Side-chain replacements in a minibinder against serine acetyltransferase

Target, bacterial serine acetyltransferase: MDAFNNASMGTNIGFGAVFDGISHFPHGLYGIIVTPYAKIGKEVRIFHQVTIGDDGRGKENAPIIHDNVFIYPGAKVVGKCEIGEGAIIGANAVVSFDVPPYAIVTAPKPTVHIKEKADNEVHI

Starting binder: SAYERELERGYQIIRRIARRVFEDPEELEFFAESVLAAAEEYGGDRELLTHAAALREALEELRASQ

This is the structural model for those sequences.
Amino acid sequence: MDAFNNASMGTNIGFGAVFDGISHFPHGLYGIIVTPYAKIGKEVRIFHQVTIGDDGRGKENAPIIHDNVFIYPGAKVVGKCEIGEGAIIGANAVVSFDVPPYAIVTAPKPTVHIKEKADNEVHI
Amino acid sequence: SAYERELERGYQIIRRIARRVFEDPEELEFFAESVLAAAEEYGGDRELLTHAAALREALEELRASQ
């Protein structure tokens, strides 16, 4: 599972990542990035464009993802965190914290802030 | 078929979870739309479309209960 297909699909699944079970990538590997230090349980579904990454502060600072977790497209699960059994990580959600079992994490609805045209014109 | 039965099982699981978890229809609606958008991004993925439909049904049930 290391590098031989990673570049052709825009993916990077690091050598040494631990997977338990056979249905971790139900829709292929397109855009999926998984740190070699992640631990991933049984029946975890990882949709496209998902990142499961360490936080760069140490190789042991990678996510632990428990059984039956759904990770929807575009979600990012990063750093030292535990994703509880049966949790759902919503599309494009960014998670760097522990998630309780059977919880749903959703991305926030975007907020529109109006700025003045002059703010784009950088003048001293 | 076995694939179609798996899709139906997924539909019911997602619908029931969403009905238990969400209390605010606007939050559930945004989540449903985000899953739908992701599904359409890759040519209408059947499993994700099924999940979006399940979330939409949960939303309708939530609105009717309020």
């Amino acid at each position: 599972m290391d590098a031989f297909n990673n570049a052709s699909m825009g993916t990077n699944i690091g050598f040494g990542a631990v997977f338990d079970g056979i249905s971790h990538f139900p829709h292929g590997l397109y855009g999926i990035i998984v740190t070699p230090y992640a631990k991933i349980g049984k029946e975890v579904r990882i949709f496209h464009q998902v990142t499961i990454g360490d936080d760069g502060r140490g190789k042991e600072n990678a996510p632990i993802i428990h059984d039956n977790v759904f990770i929807y497209p575009g979600a990012k699960v990063v750093g030292k965190c535990e994703i509880g059994e049966g949790a759902i990580i919503g599309a494009n959600a960014v998670v760097s914290f522990d998630v309780p079992p059977y919880a749903i994490v959703t991305a926030p609805k975007p907020t529109v802030h109006i700025k003045e045209k002059a703010d784009n014109e950088v003048h001293i | 078929s076995a694939y179609e039965r798996e899709l139906e099982r997924g539909y019911q699981i997602i619908r029931r979870i969403a009905r238990r978890v969400f209390e605010d229809p606007e939050e559930l609606e945004f989540f449903a739309e985000s899953v739908l958008a992701a599904a359409e991004e890759y040519g209408g993925d059947r499993e994700l479309l099924t999940h979006a439909a399940a979330l939409r049904e949960a939303l309708e049930e939530l609105r009717a209960s309020q």

The site lies almost entirely in target loops. Binder helix 1 rests against the target's I104, helix 2 covers Y72, P73 and T106, and helix 3 meets F47, F70 and Y72. The target's H27, R45 and H48 offer polar partners.

All structures and binding effects here are computed; none is measured. Each design is compared with its parent, the best design so far.

1. Q: Is the binder's double replacement L48W and H51F a gain, a loss or neutral for binding? A: A predicted loss. In the parent's helix 3, L48 sits against target F47, Y72 and P73, while H51 touches target F70 and hydrogen-bonds to Y72. The variant cannot be placed reliably. Added bulk or the missing polar group could be responsible, but the effects cannot be separated. The parent stays.

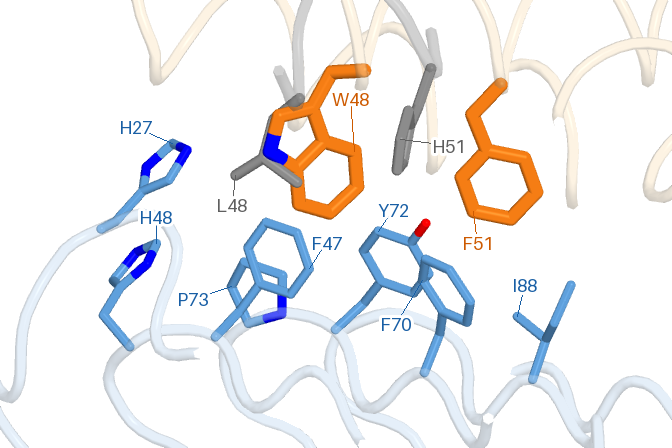
L48W and H51F near target F47, F70, Y72 and P73, with old side chains gray, new ones orange and target residues blue. In every panel, a dashed line is a polar contact in that particular model; the text goes by what most predictions agree on, which may be fewer bonds.

2. Q: Should I expect F31Y to boost binding? A: No, expect a decline. F31, in binder helix 2, nestles among target Y72, G90, I104 and T106. With tyrosine, no dependable binding arrangement emerges. Its hydroxyl may be hard to accommodate in this largely nonpolar patch, and F31 is retained.

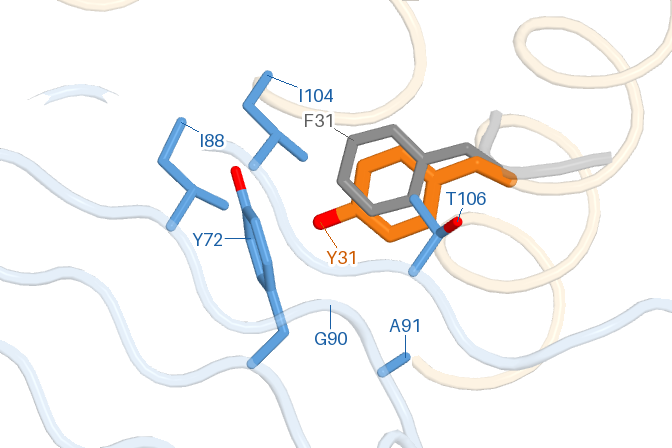
F31Y laid onto the parent's pose, beside target Y72, G90, I104 and T106.

3. Q: True or false: I13Y would boost the binder's affinity. A: True, predicted affinity rises sharply. I13, in helix 1, has no lasting contact with the target. Tyrosine reaches target F70 and G86 and hydrogen-bonds to the G86 backbone, while binder I17 picks up target Y102. A ring that covers nonpolar surface and carries a hydrogen-bonding tip probably explains the gain. This becomes the parent.

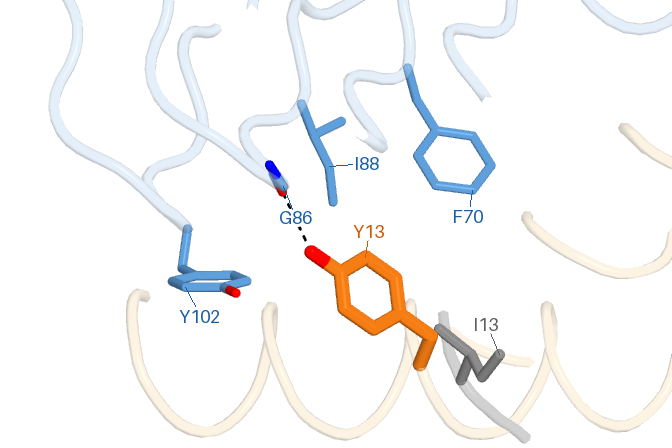
I13Y with target F70, G86, I88 and Y102.

4. Q: Does Y13R leave binding unchanged? A: No, modelled binding falls steeply. Arginine still touches target F70 and hydrogen-bonds to the G86 backbone, and it adds a bond to the backbone of target N68. Hydrogen bonding alone therefore seems insufficient: a flexible, charged chain is probably a poor substitute for the flat ring. Y13 stays.

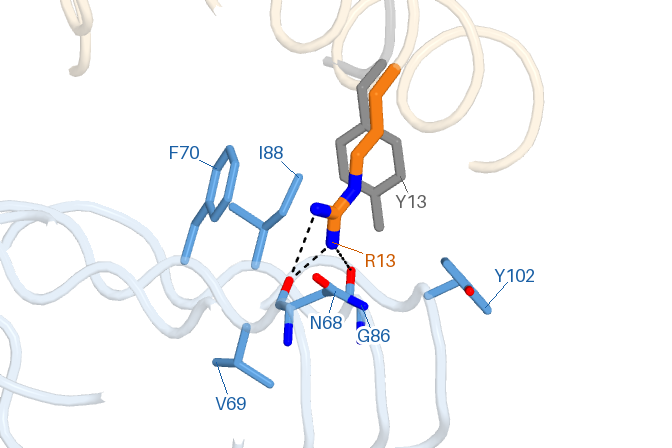
Y13R with target N68, F70 and G86.

5. Q: Does F30Y count as a gain, a loss or neutral? A: Neutral, by prediction. F30, in helix 2, lies along target P108, K109 and P110, and tyrosine keeps K109 and P110. Neither the added hydroxyl nor the lost P108 contact appears to matter much. The replacement is not kept.

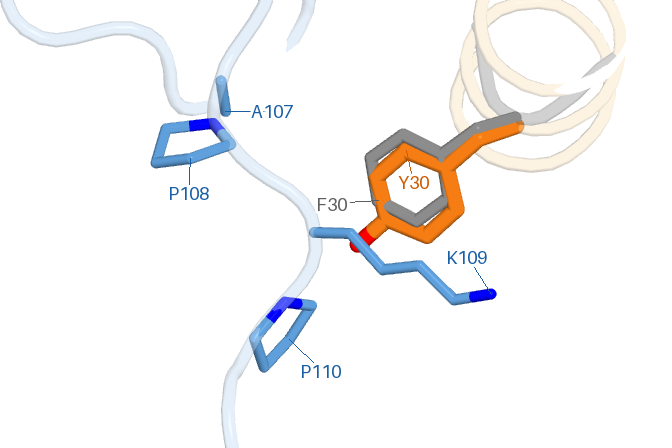
F30Y with target P108, K109 and P110.

6. Q: Should I expect I17L to strengthen binding? A: Yes, a boost is predicted. Both side chains reach from helix 1 to target I88, Y102 and I104; elsewhere, binder E47 settles against target R45. The contacts offer no clear explanation, though leucine may fit better and generally favors a helix more than isoleucine does. L17 is carried forward.

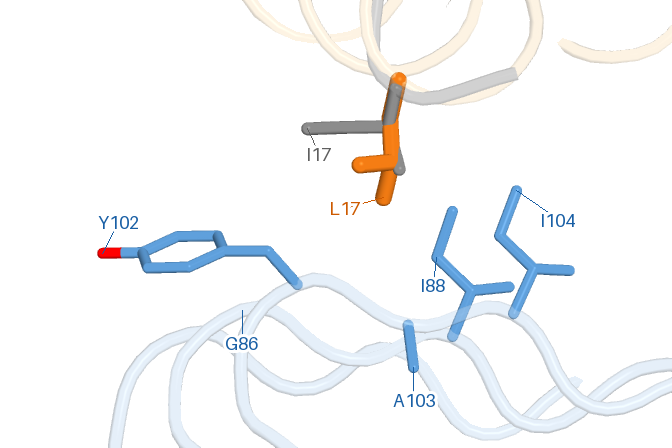
I17L with target I88, Y102 and I104.

7. Q: True or false: S34E would raise affinity. A: False; computed affinity stays about level. S34, in helix 2, only grazes target A91, and glutamate merely brushes A91, N92 and A107, apparently finding no firm partner. Binder F30 loses target P108 and binder D45 loses target H27, with little net effect. The parent is unchanged.

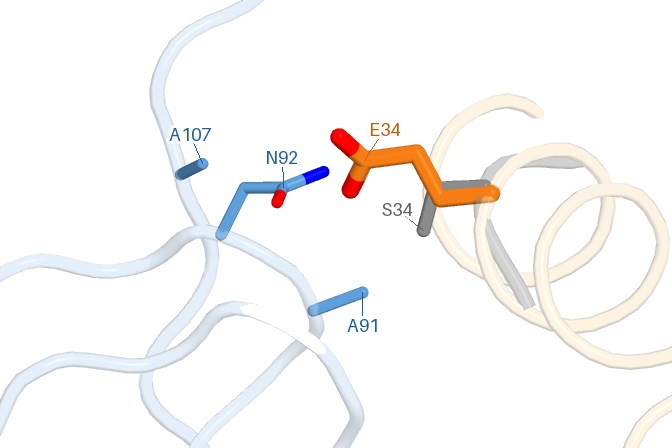
S34E with target A91, N92 and A107.

8. Q: Does F31M leave binding unchanged? A: Yes, predicted binding is about the same. Methionine keeps target Y72, I104 and T106 but gives up G90, while binder E6 and I14 gain contact with target R45 and F70, respectively. A flexible nonpolar chain seems able to stand in for the ring. The parent keeps F31.

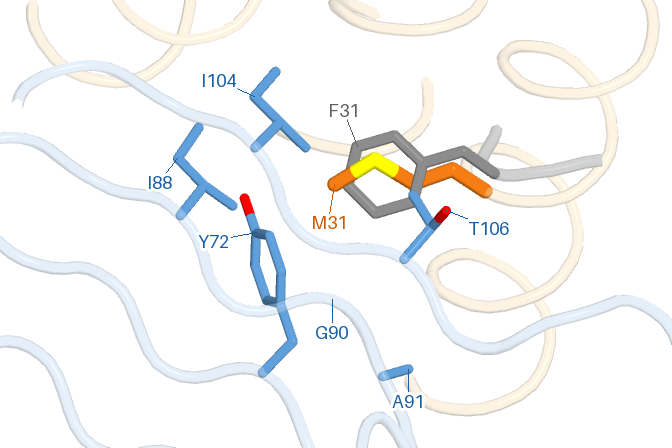
F31M with target Y72, G90, I104 and T106.

9. Q: How should L17F be labelled: gain, loss or neutral? A: A large predicted loss. Like leucine, phenylalanine meets target I88, Y102 and I104. However, binder Y13 no longer rests on target G86 and Y102, and binder I14 loses target I88. The larger ring probably crowds its neighbors away from the surface, and L17 stays.

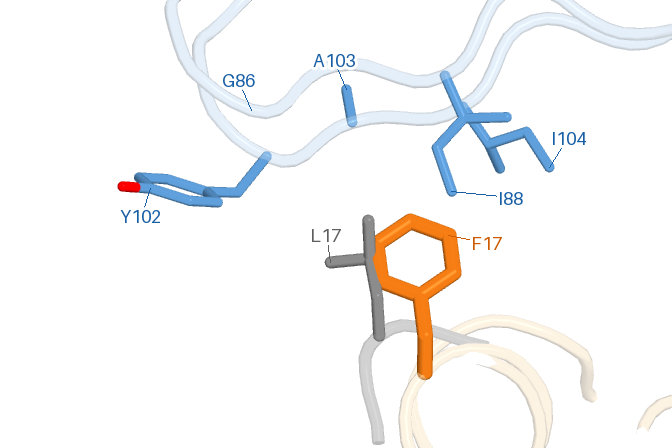
L17F with target G86, I88, Y102 and I104.

10. Q: Should I expect a boost from A38S? A: No, expect little change. Alanine and serine both sit against target P73 from helix 2, although binder Y13 loses target Y102 in the variant. Serine is presumably small enough for the same space. A38 is retained.

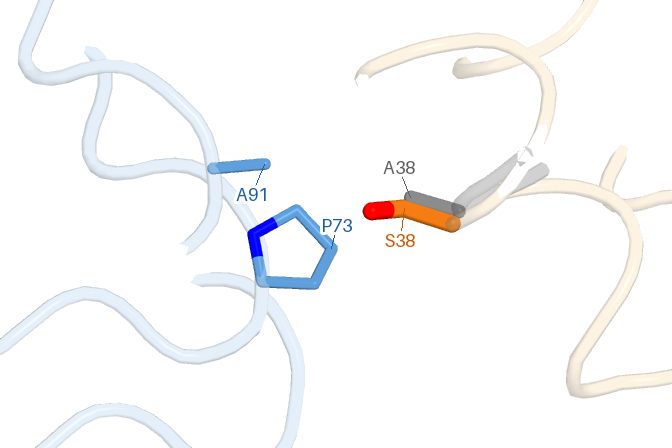
A38S with target P73 and A91.

11. Q: True or false: V21N would improve affinity. A: False; modelled affinity holds roughly steady. Asparagine preserves valine's contact from helix 1 to target I104 and adds a hydrogen bond to the target's Y102 backbone, while binder E47 stops nestling against target R45. The new bond may only repay the cost of stripping water from the amide. V21 stays.

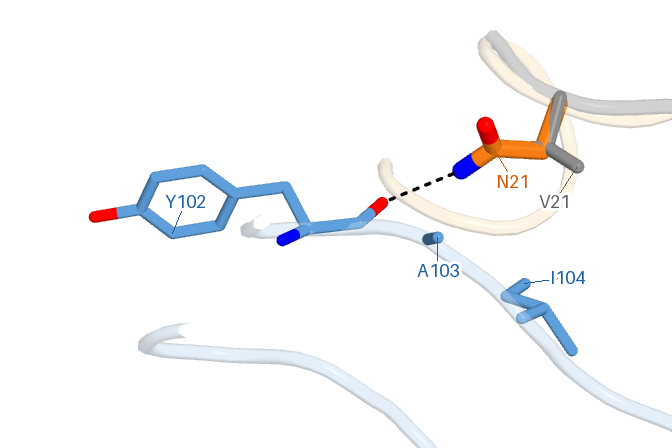
V21N with target Y102, A103 and I104.

12. Q: Do F30N and D45N together leave binding unchanged? A: No, predicted binding goes up. N30 gives up the ring's contacts with target P108 and P110 and only skims K109. In the binder's loop, N45 still leans on target H27 but trades aspartate's hydrogen bond to it for one to the P26 backbone. Binder E41 also gains a hydrogen bond to target H48. These polar changes may help, but neither replacement is tested alone. Both enter the parent.

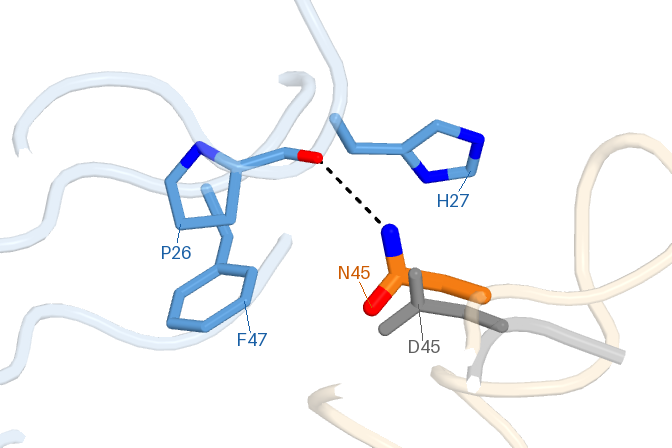
D45N with target P26, H27 and F47.

13. Q: On this parent, is F31Y a gain, a loss or neutral? A: A large computed loss. Tyrosine holds on to target I104 and T106 but loses Y72 and G90. Since methionine is tolerated without G90 in design 8, the likelier trouble is an ill-fitting hydroxyl that disrupts contact with Y72. F31 stays.

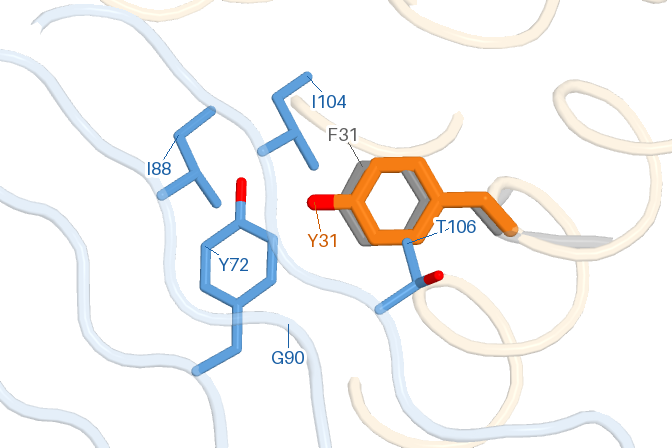
F31Y with target Y72, G90, I104 and T106.

14. Q: Should I expect S34E with A38D to boost binding? A: No, expect a steep decline. Binder position 34 still grazes target A91 and position 38 still meets target P73, so the contacts do not explain it. S34E alone is neutral on an earlier parent, which casts suspicion on a charge pressed against proline, or on repulsion between acids one helical turn apart. Neither is kept.

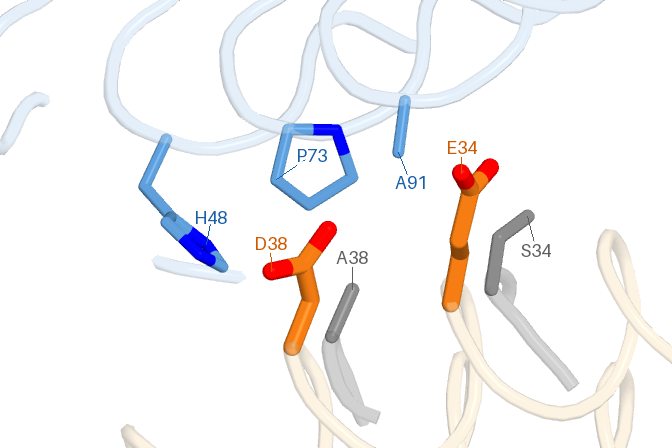
S34E and A38D with target H48, P73 and A91.

15. Q: True or false: F31Y with N45D would increase affinity. A: False; predicted affinity drops sharply. The binder shifts on the target. Y31 leaves phenylalanine's patch for target Y102 and a hydrogen bond to the G86 backbone, while D45 leaves target P26 and H27 and scarcely reaches A91. Binder Y13, I14 and E41 also lose contacts. F31Y is harmful by itself, so the share due to N45D is unclear. The parent stands.

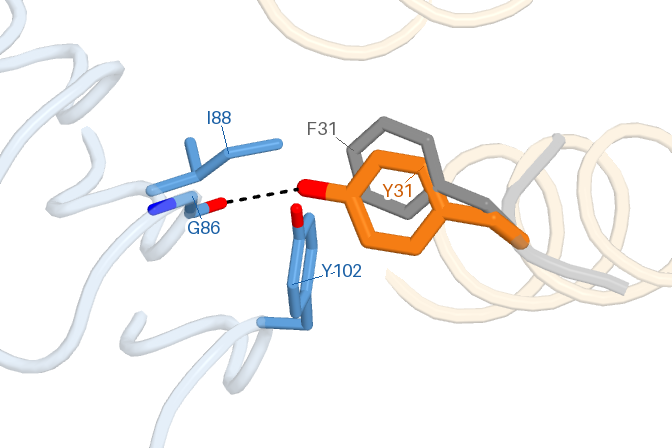
F31Y with the parent laid onto the new pose, beside target G86, I88 and Y102.

16. Q: Does A18I leave binding unchanged? A: No, modelled binding is far weaker. Either side chain, in helix 1, makes only glancing contact with target I104. With isoleucine, binder I14 loses target I88, and binder E6 comes near the like-charged target E43. The extra bulk may nudge the helix out of place. A18 is retained.

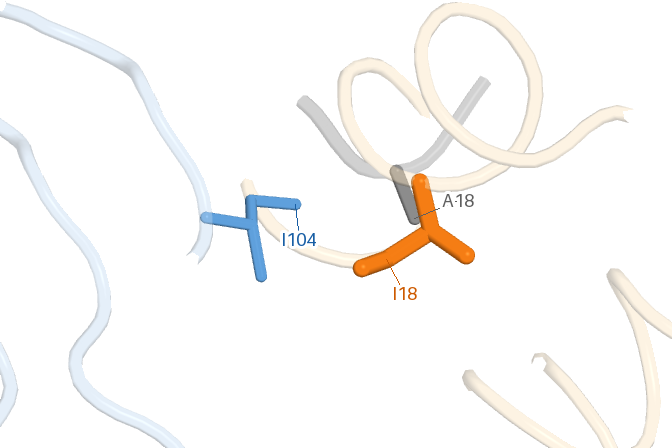
A18I with target I104.

The best overall is design 12, which carries I13Y, I17L, F30N and D45N and is predicted to bind far better than the start, with a confidently modelled interface.

Final binder: SAYERELERGYQYIRRLARRVFEDPEELENFAESVLAAAEEYGGNRELLTHAAALREALEELRASQ

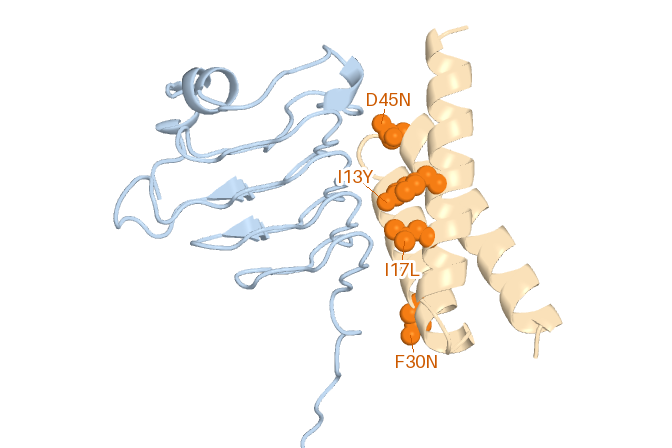
The final complex, with the target pale blue, the binder pale orange and side chains that differ from the start as orange spheres.

The predictions favor a closely fitted nonpolar center. On helix 1, that means tyrosine at 13, reaching target F70 and the G86 backbone, and leucine at 17 against target I88, Y102 and I104, flanked by binder I14 and V21. On helix 2, they favor phenylalanine or methionine at 31 and a small, uncharged residue at 38, while position 30 need not be aromatic. On helix 3, they favor keeping L48 and H51 around target Y72.

Around this center, the favored design pairs binder N45 with the target's P26 backbone, E41 with target H48, Y42 with target Q49, and E6 and E47 with target R45. The predictions argue against arginine at 13, phenylalanine at 17, isoleucine at 18, tyrosine at 31, paired acids at 34 and 38, and L48W combined with H51F.